Nanobody variants against the thioesterase PaaI

The starting design is a nanobody (VHH) of 119 residues, modelled on the bacterial acyl-coenzyme A thioesterase PaaI with all three CDR loops in contact. Every structure and every effect on binding described here is computed, not measured.

Target sequence: MSTLNPPSDPYMRLLGLEVRHLGPGQAVLAGCVQAQHLNIHGYGHGGFIYSLADAAFALASNSHGVPAVALATHLEHFKAVREGDVLEAHAREENLGRRTATYRIEIRRNTDLVALFTGTVFRMSKETS

Starting nanobody: QGQLVESGGGLVQPGGSLRLSCADAGSFFNIIFMAWYRQAPGKERELVARIYFIGFLTYADFVKGRFTISRDNAKSTLYLQMNSLKPEDTAMYYCARLDFSYRDFKHYWGQGTRVTVSA

The predicted pose of the binder on its target:
Amino acid sequence: MSTLNPPSDPYMRLLGLEVRHLGPGQAVLAGCVQAQHLNIHGYGHGGFIYSLADAAFALASNSHGVPAVALATHLEHFKAVREGDVLEAHAREENLGRRTATYRIEIRRNTDLVALFTGTVFRMSKETS
Amino acid sequence: QGQLVESGGGLVQPGGSLRLSCADAGSFFNIIFMAWYRQAPGKERELVARIYFIGFLTYADFVKGRFTISRDNAKSTLYLQMNSLKPEDTAMYYCARLDFSYRDFKHYWGQGTRVTVSA
Repeated sequence: MSTLNPPSDPYMRLLGLEVRHLGPGQAVLAGCVQAQHLNIHGYGHGGFIYSLADAAFALASNSHGVPAVALATHLEHFKAVREGDVLEAHAREENLGRRTATYRIEIRRNTDLVALFTGTVFRMSKETS
Repeated sequence: QGQLVESGGGLVQPGGSLRLSCADAGSFFNIIFMAWYRQAPGKERELVARIYFIGFLTYADFVKGRFTISRDNAKSTLYLQMNSLKPEDTAMYYCARLDFSYRDFKHYWGQGTRVTVSA
């Protein structure tokens, strides 16, 4: 029986990340902050937030069928998150060039912006992929 | 192994219709999109239409509402309904799939099906 399964990899599965939307230059992923995602102070680990944003970045940047690898990323943390928080990463393409592309990923708890990720990829030059 | 097999091509008059099918014989995890591409003699392969995992659709500008991409998940089959065909649509049509593996994004291609629109 042939069924469609959401795009994922072992790391996304380890973190419990879920793909909610995927289109050209766009991705929305969700993750729930669980006990294994907490830092020493009991808040959601910055690494969990980064990994959620990075997964959305990877899917959005590769959504055109041109292989793309991360060149640079930046993450700003605005608010702490806590166990039980459901976070969404909303990836949007800010610029699409021949060799590079730049993405903005907002990490939200409901309507609240808790972090902002920006990233640039290098695009491999295989025009028909 | 993901094997894509196209069918439904043939010879058709201008203004006619064809429905292309692409049977996907492999098991599927992690599909980013499925798509139709075409390549006319002496030209580069070009995108015709894509359907992303959750159903978001894109079409090349030259389609102008004439073609419709769809997928039947139960049958593991991708379709391209082609209406109002023009001589310029003559090409080899390829089914493609972009997968997300844990370390890489991989394209899979079918062997193609020929569409000829005779003037």

Numbering runs sequentially along each chain and follows no antibody scheme. CDR1 lies along the target's N-terminal loop, from Asn5 to Ser8. CDR2 touches the same loop and reaches across target His21 to Pro24, as well as Ser63 and His64. CDR3 meets the target's helical residues Pro10, Leu59 and Asn62 and the adjoining loops, while framework residues Arg71 and Asn73 rest on target Leu4. Each mutant is compared with its parent, the best design up to that point.

The first mutant is Phe28Thr/Ile32Met, both in CDR1. In the parent, Phe28 only grazes target Asn5, and Ile32 sits against target Pro7 and Leu22. The pair is predicted to be helpful and is carried forward. Thr28 makes a backbone hydrogen bond to target Asn5, and Met32 keeps the isoleucine's contacts while reaching target Asn62 and Ser63. Binder Ile31 gains packing with target Leu4 and a backbone pairing with Asn5, although contacts with target Asp9, His21 and Leu59 are lost elsewhere. A closer fit along the N-terminal loop and methionine's longer reach could both contribute, and this mutant cannot separate them.

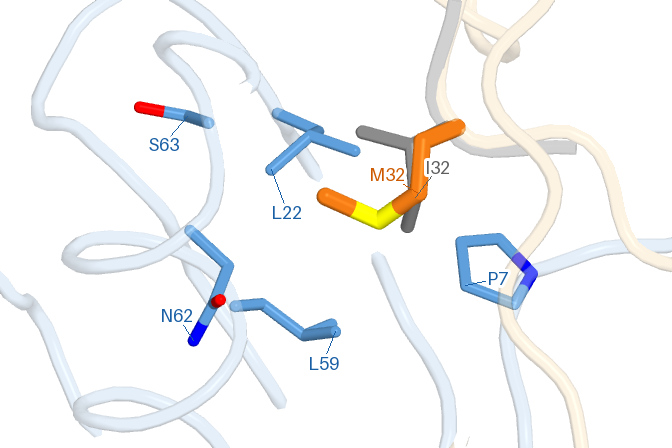
Ile32Met, with the old side chain in gray, the new one in orange, and target Pro7, Leu22, Leu59, Asn62 and Ser63 in blue. Here and below, any dashes link polar atoms that lie close in one sampled model; the text follows the consensus of the predictions, so the two can differ.

Asn30Ile/Phe33Gly also changes CDR1. Asn30 lightly brushes the target from Asn5 to Ser8, and Phe33 lies on target Gly65. The predicted effect is strongly negative. The model finds no reliable placement for this mutant, so contacts cannot explain the result. Glycine removes a ring and loosens the backbone, while isoleucine removes a polar amide, and either could be responsible.

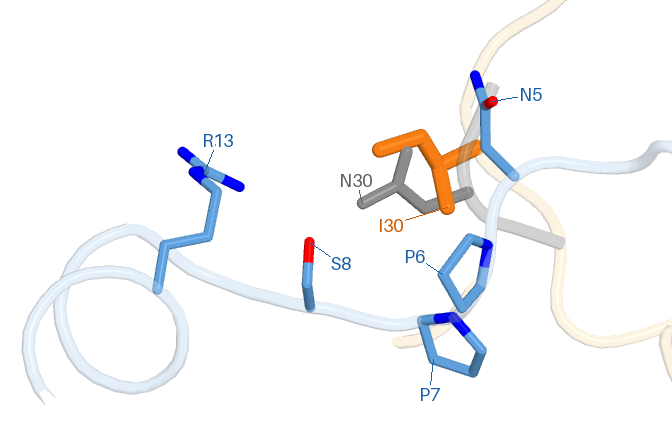
Asn30Ile, laid onto the parent's pose, with target Asn5 to Ser8 and Arg13.

Tyr52Ser edits a CDR2 residue that covers target Leu22, Gly23, Pro24 and Ser63 and hydrogen bonds to the Ser63 backbone. It scores far below the parent, and its position on the target is uncertain. Serine keeps a hydroxyl but is probably too short to bridge these two stretches of the target.

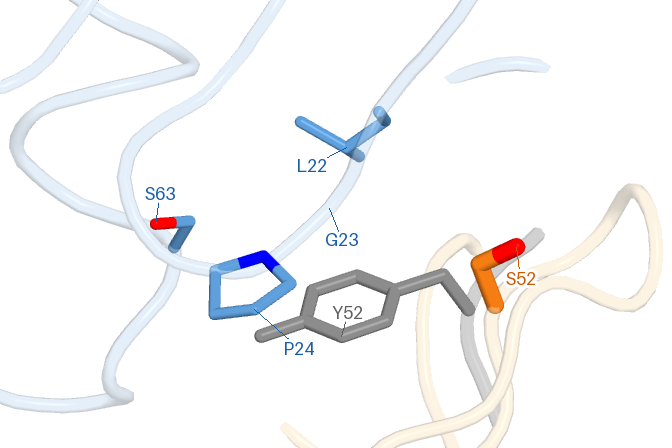
Tyr52Ser, overlaid on the parent's pose beside target Leu22, Gly23, Pro24 and Ser63.

Tyr52Thr/Tyr102Asp replaces that same bridging tyrosine along with one in CDR3 that rests on target Pro10. By the model, this mutant is much less likely to bind. No dependable complex emerges. Threonine presumably lacks the reach of tyrosine, and aspartate offers proline no ring to stack against, but the share of each edit is unknown.

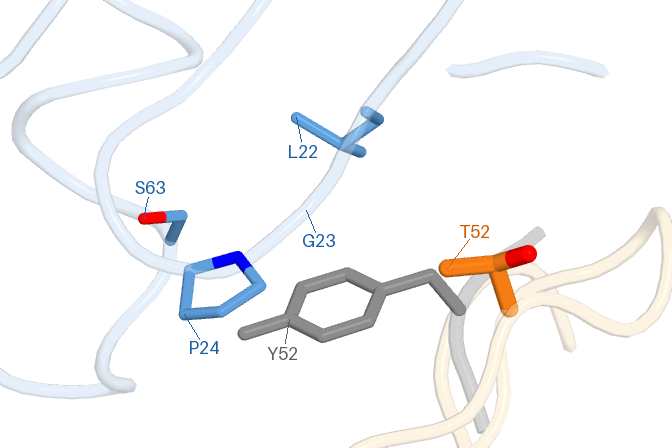
Tyr52Thr, placed on the parent's pose, with target Leu22, Gly23, Pro24 and Ser63.

Phe100Asp alters CDR3 where the phenyl ring contacts target Pro7 and Leu59. The edit is computed to be highly unfavorable, and the model cannot place the nanobody with confidence. Both target side chains are nonpolar, so a carboxylate here would probably shed its water and get little in return.

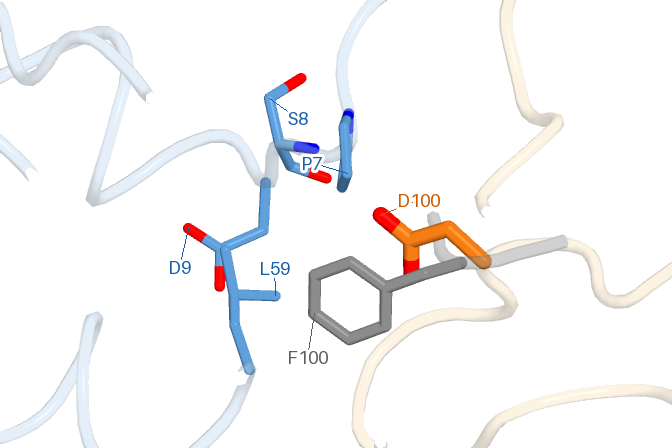
Phe100Asp, superimposed on the parent's pose near target Pro7, Ser8, Asp9 and Leu59.

Phe53Ser changes a CDR2 ring that lies along target Leu4, Asn5, Pro6 and Pro7. The predicted effect is strongly positive, and this mutant becomes the parent. Ser53 touches only target Leu4 and Pro6, but other binder residues gain: Thr28 hydrogen bonds to the backbone of target Thr3, Met34 meets target Leu4, and Ile54 meets target Pro6. A contact between binder Trp109 and target Ser129 disappears. The ring, for all its contacts, may have kept the target's N-terminal loop from settling against the rest of the nanobody.

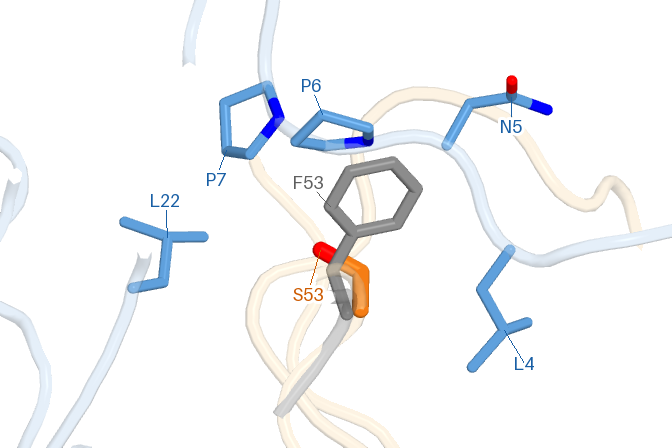
Phe53Ser with target Leu4 to Pro7 and Leu22.

Tyr52His puts a smaller aromatic ring in place of the tyrosine spanning target Leu22 to Pro24 and Ser63. It is predicted to be very harmful. The nanobody adopts a different pose, in which His52 has no lasting contact with the target. As with serine and threonine, the likely shortfall is that histidine cannot supply both a broad packing surface and a hydrogen bond at tyrosine's distance.

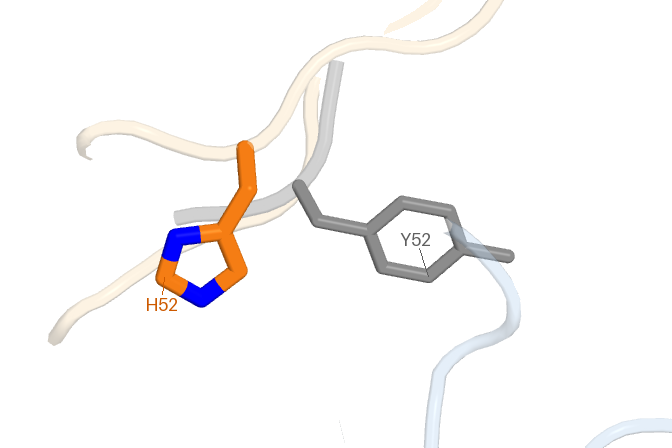
Tyr52His, with the parent laid onto the new pose and no target residue near enough to be drawn.

Phe56Ser edits a CDR2 residue whose ring rests on target Gly23 and Pro24 and whose backbone pairs with that of target Leu22. The mutant scores above the parent and takes its place. Ser56 keeps the backbone pairing and adds a hydrogen bond to target His21. Binder His107 gains a hydrogen bond to the backbone of target Gly65, while binder Thr28 loses its bond to target Thr3. A small polar side chain seems to suit this strand edge better than a ring does.

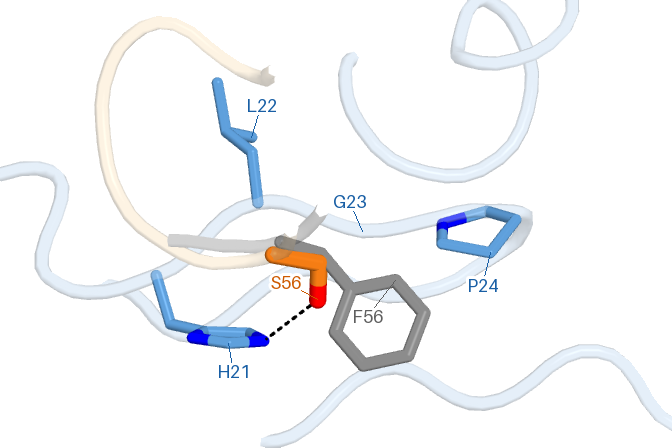
Phe56Ser alongside target His21, Leu22, Gly23 and Pro24.

Phe29Leu exchanges one hydrophobic residue for another where CDR1 leans on target Asn5. The edit is predicted to be harmless but brings no clear gain, so the parent stays. Leu29 makes the same contact, which suggests that aromatic character is not needed here.

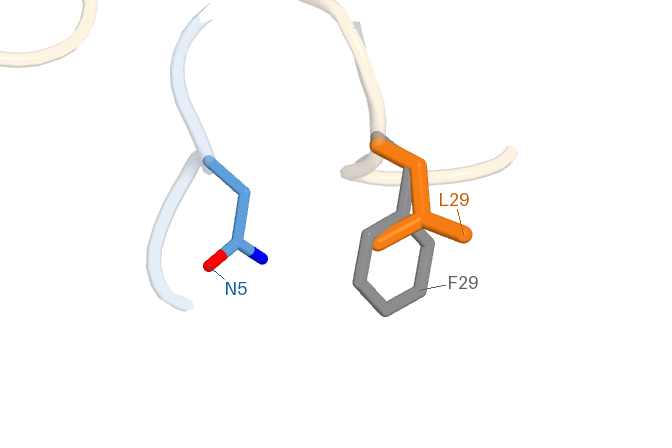
Phe29Leu next to target Asn5.

Met32Tyr replaces the CDR1 methionine that sits among target Leu22, Leu59, Asn62 and Ser63. It is computed to be very unfavorable, and the resulting pose is too uncertain to interpret. A flexible methionine can plausibly follow the shape of this site in a way that a wide, rigid ring cannot.

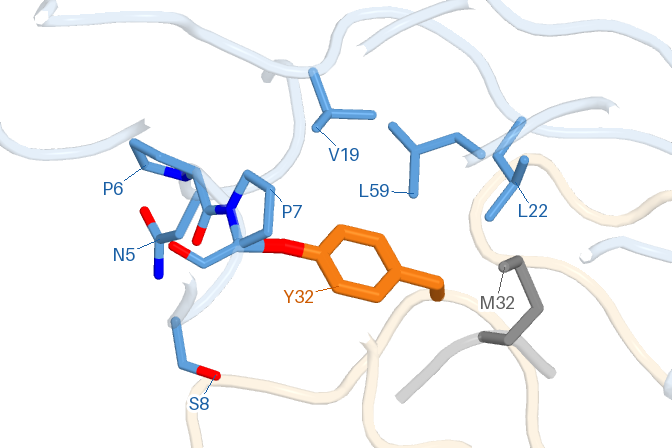
Met32Tyr with target Asn5 to Ser8, Val19, Leu22 and Leu59.

Phe29Leu/Phe105Arg combines the CDR1 edit beside target Asn5 with one in CDR3, where Phe105 lies across target Asn62, Gly65, Val66 and Pro67. This mutant scores far below the parent. Leu29 now only skims target Asn5, and Arg105 finds no stable partner. Binder Ser56, Thr58 and His107 also lose interactions with target His21, Pro24 and Gly65, respectively. Since Phe29Leu alone is neutral, the arginine is the probable cause, as a flexible charged chain is a poor substitute for a ring on this uncharged patch.

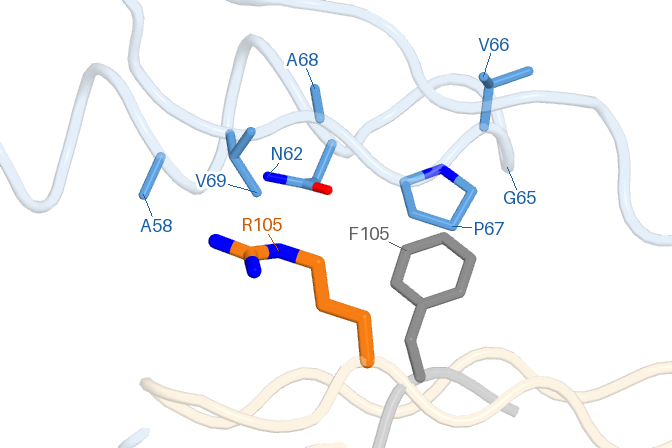
Phe105Arg with target Ala58, Asn62 and Gly65 to Val69.

Thr28Phe restores the starting residue at a CDR1 position that now touches target Ser2 and Leu4 and makes backbone hydrogen bonds with target Asn5. The predicted effect is negative. Phe28 keeps only the Ser2 contact. Framework residues Arg71 and Ser76 lose their hydrogen bonds to target Ser2, and binder Ser56 loses its bond to target His21, though binder Arg50 gains one to the backbone of target His64. This single edit supports threonine in its own right, probably because its small size lets the two backbones approach.

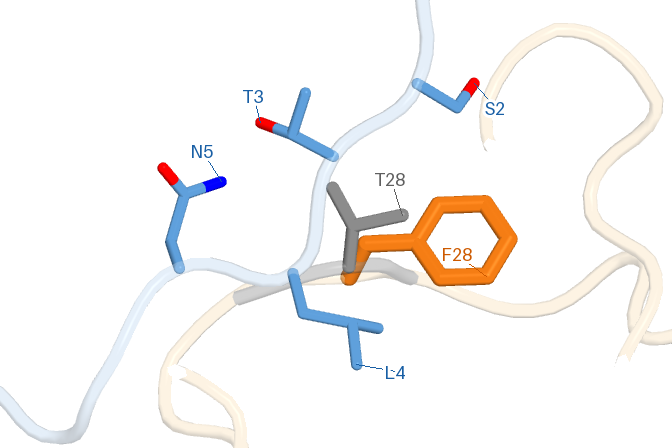
Thr28Phe beside target Ser2, Thr3, Leu4 and Asn5.

Ile31Gln changes a CDR1 residue that contacts target Leu4 and pairs its backbone with target Asn5. The model makes this mutant far less likely to bind and gives it no trustworthy pose. Glutamine could in principle make the same backbone bond, so the loss of branched, nonpolar packing is the likelier explanation.

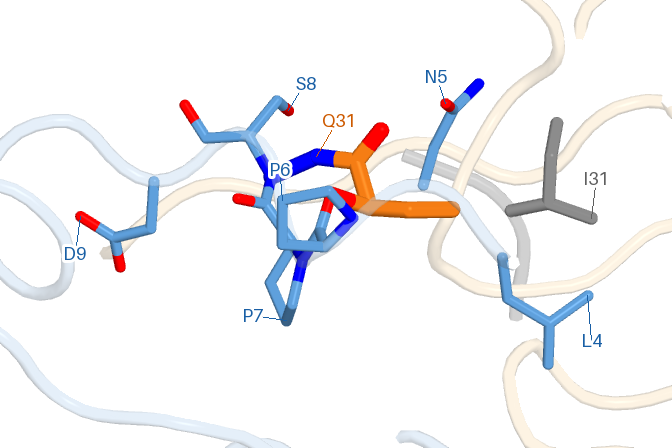
Ile31Gln with the target stretch from Leu4 to Asp9.

Phe33Ile swaps the CDR1 ring over target Gly65 for a branched aliphatic group. It is predicted to be very harmful, with no well-defined complex to inspect. A glycine leaves the target backbone exposed, and a flat ring may cover it better than isoleucine can. That reading also fits the earlier mutant containing Phe33Gly.

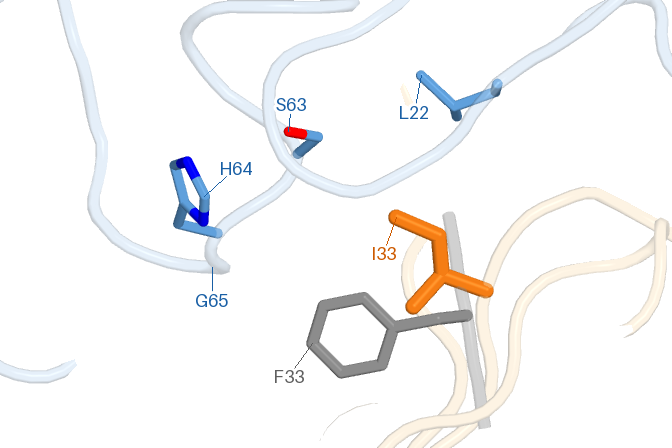
Phe33Ile with target Leu22, Ser63, His64 and Gly65.

Met32Tyr/Ser53Val edits CDR1 and CDR2 together. Met32 contacts target Leu22, Leu59, Asn62 and Ser63, and Ser53 contacts target Leu4. The pair is computed to be strongly unfavorable. Tyr32 keeps the methionine's partners and adds target Pro7 and a hydrogen bond to the Leu59 backbone, while Val53 still touches target Leu4. Binder Arg50 and Asn73 gain contacts too, but binder Thr28 and Ile31 lose part of their hold on the target's N-terminal loop. Added bulk may be displacing that loop. Met32Tyr is already very costly alone, so the effect of valine remains open.

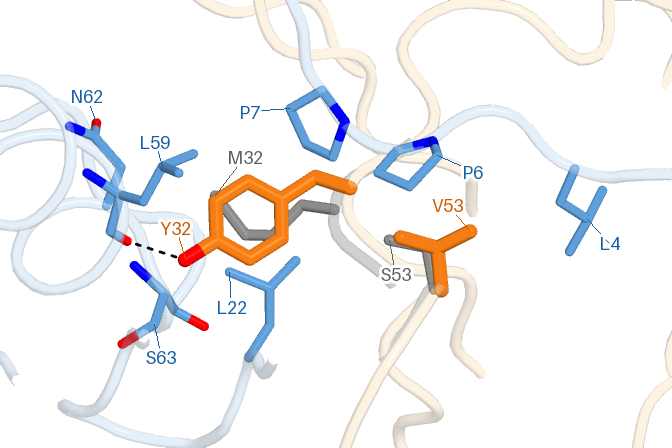
Met32Tyr/Ser53Val with target Leu4, Pro6, Pro7, Leu22, Leu59, Asn62 and Ser63.

Ser53Arg places a long, charged side chain at the CDR2 position touching target Leu4. It scores far below the parent. The pose shifts, and Arg53 makes only a glancing contact with target Val19. Binder Thr28 loses its packing with target Ser2 and Leu4 and its backbone pairing with Asn5. New interactions from binder Arg50 to target His64 and binder Ser101 to target Asp9 do not make up the difference. Like phenylalanine, arginine appears to take up room that the target's loop needs.

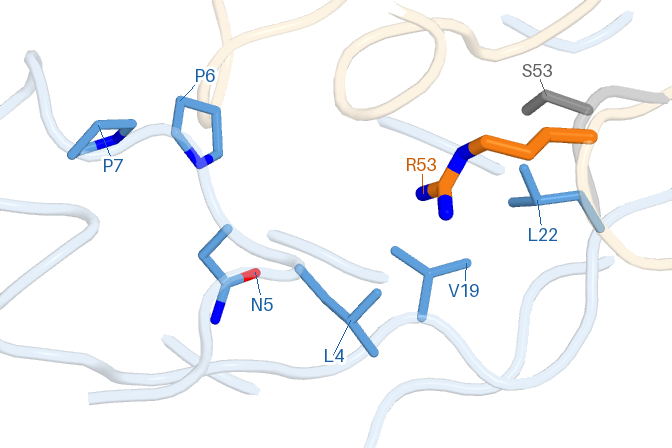
Ser53Arg with target Leu4 to Pro7, Val19 and Leu22.

The best design of the series is Phe28Thr/Ile32Met/Phe53Ser/Phe56Ser. It scores far above the starting design, and its interface is predicted with confidence.

Final nanobody: QGQLVESGGGLVQPGGSLRLSCADAGSTFNIMFMAWYRQAPGKERELVARIYSIGSLTYADFVKGRFTISRDNAKSTLYLQMNSLKPEDTAMYYCARLDFSYRDFKHYWGQGTRVTVSA

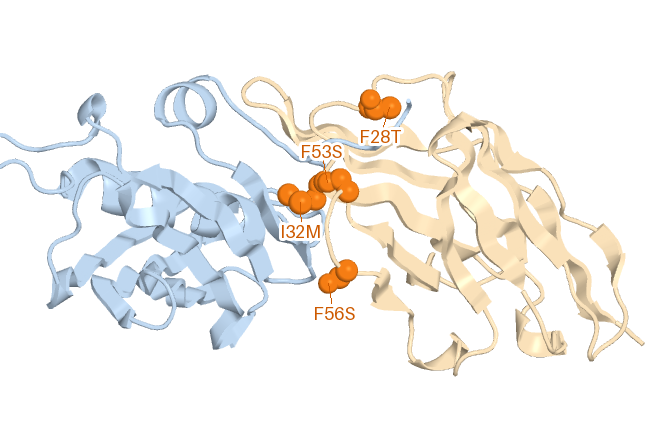
The whole final complex, with the target in pale blue, the binder in pale orange, and the side chains that differ from the start as orange spheres.

Against PaaI, the predictions favor a binder that lets the target's N-terminal loop lie close and pair its backbone with CDR1. That means small residues at binder positions 28 and 53, here threonine and serine, and a nonpolar Ile31 against target Leu4. Position 29 accepts either phenylalanine or leucine. At the target's strand edge, the model prefers serine at binder position 56, where it can hydrogen bond to target His21. Methionine fits at position 32, although its advantage over isoleucine is never tested alone.

The predictions also favor keeping the binder's aromatic anchors: Tyr52 between target Leu22 to Pro24 and Ser63, Phe33 over target Gly65, Phe100 against target Pro7 and Leu59, and Phe105 on target Asn62 and Gly65 to Pro67. They argue against shrinking the rings at 33 and 52, putting charge at 100 or 105, making 31 polar, placing tyrosine at 32, or crowding the target's loop with large side chains at 28 or 53.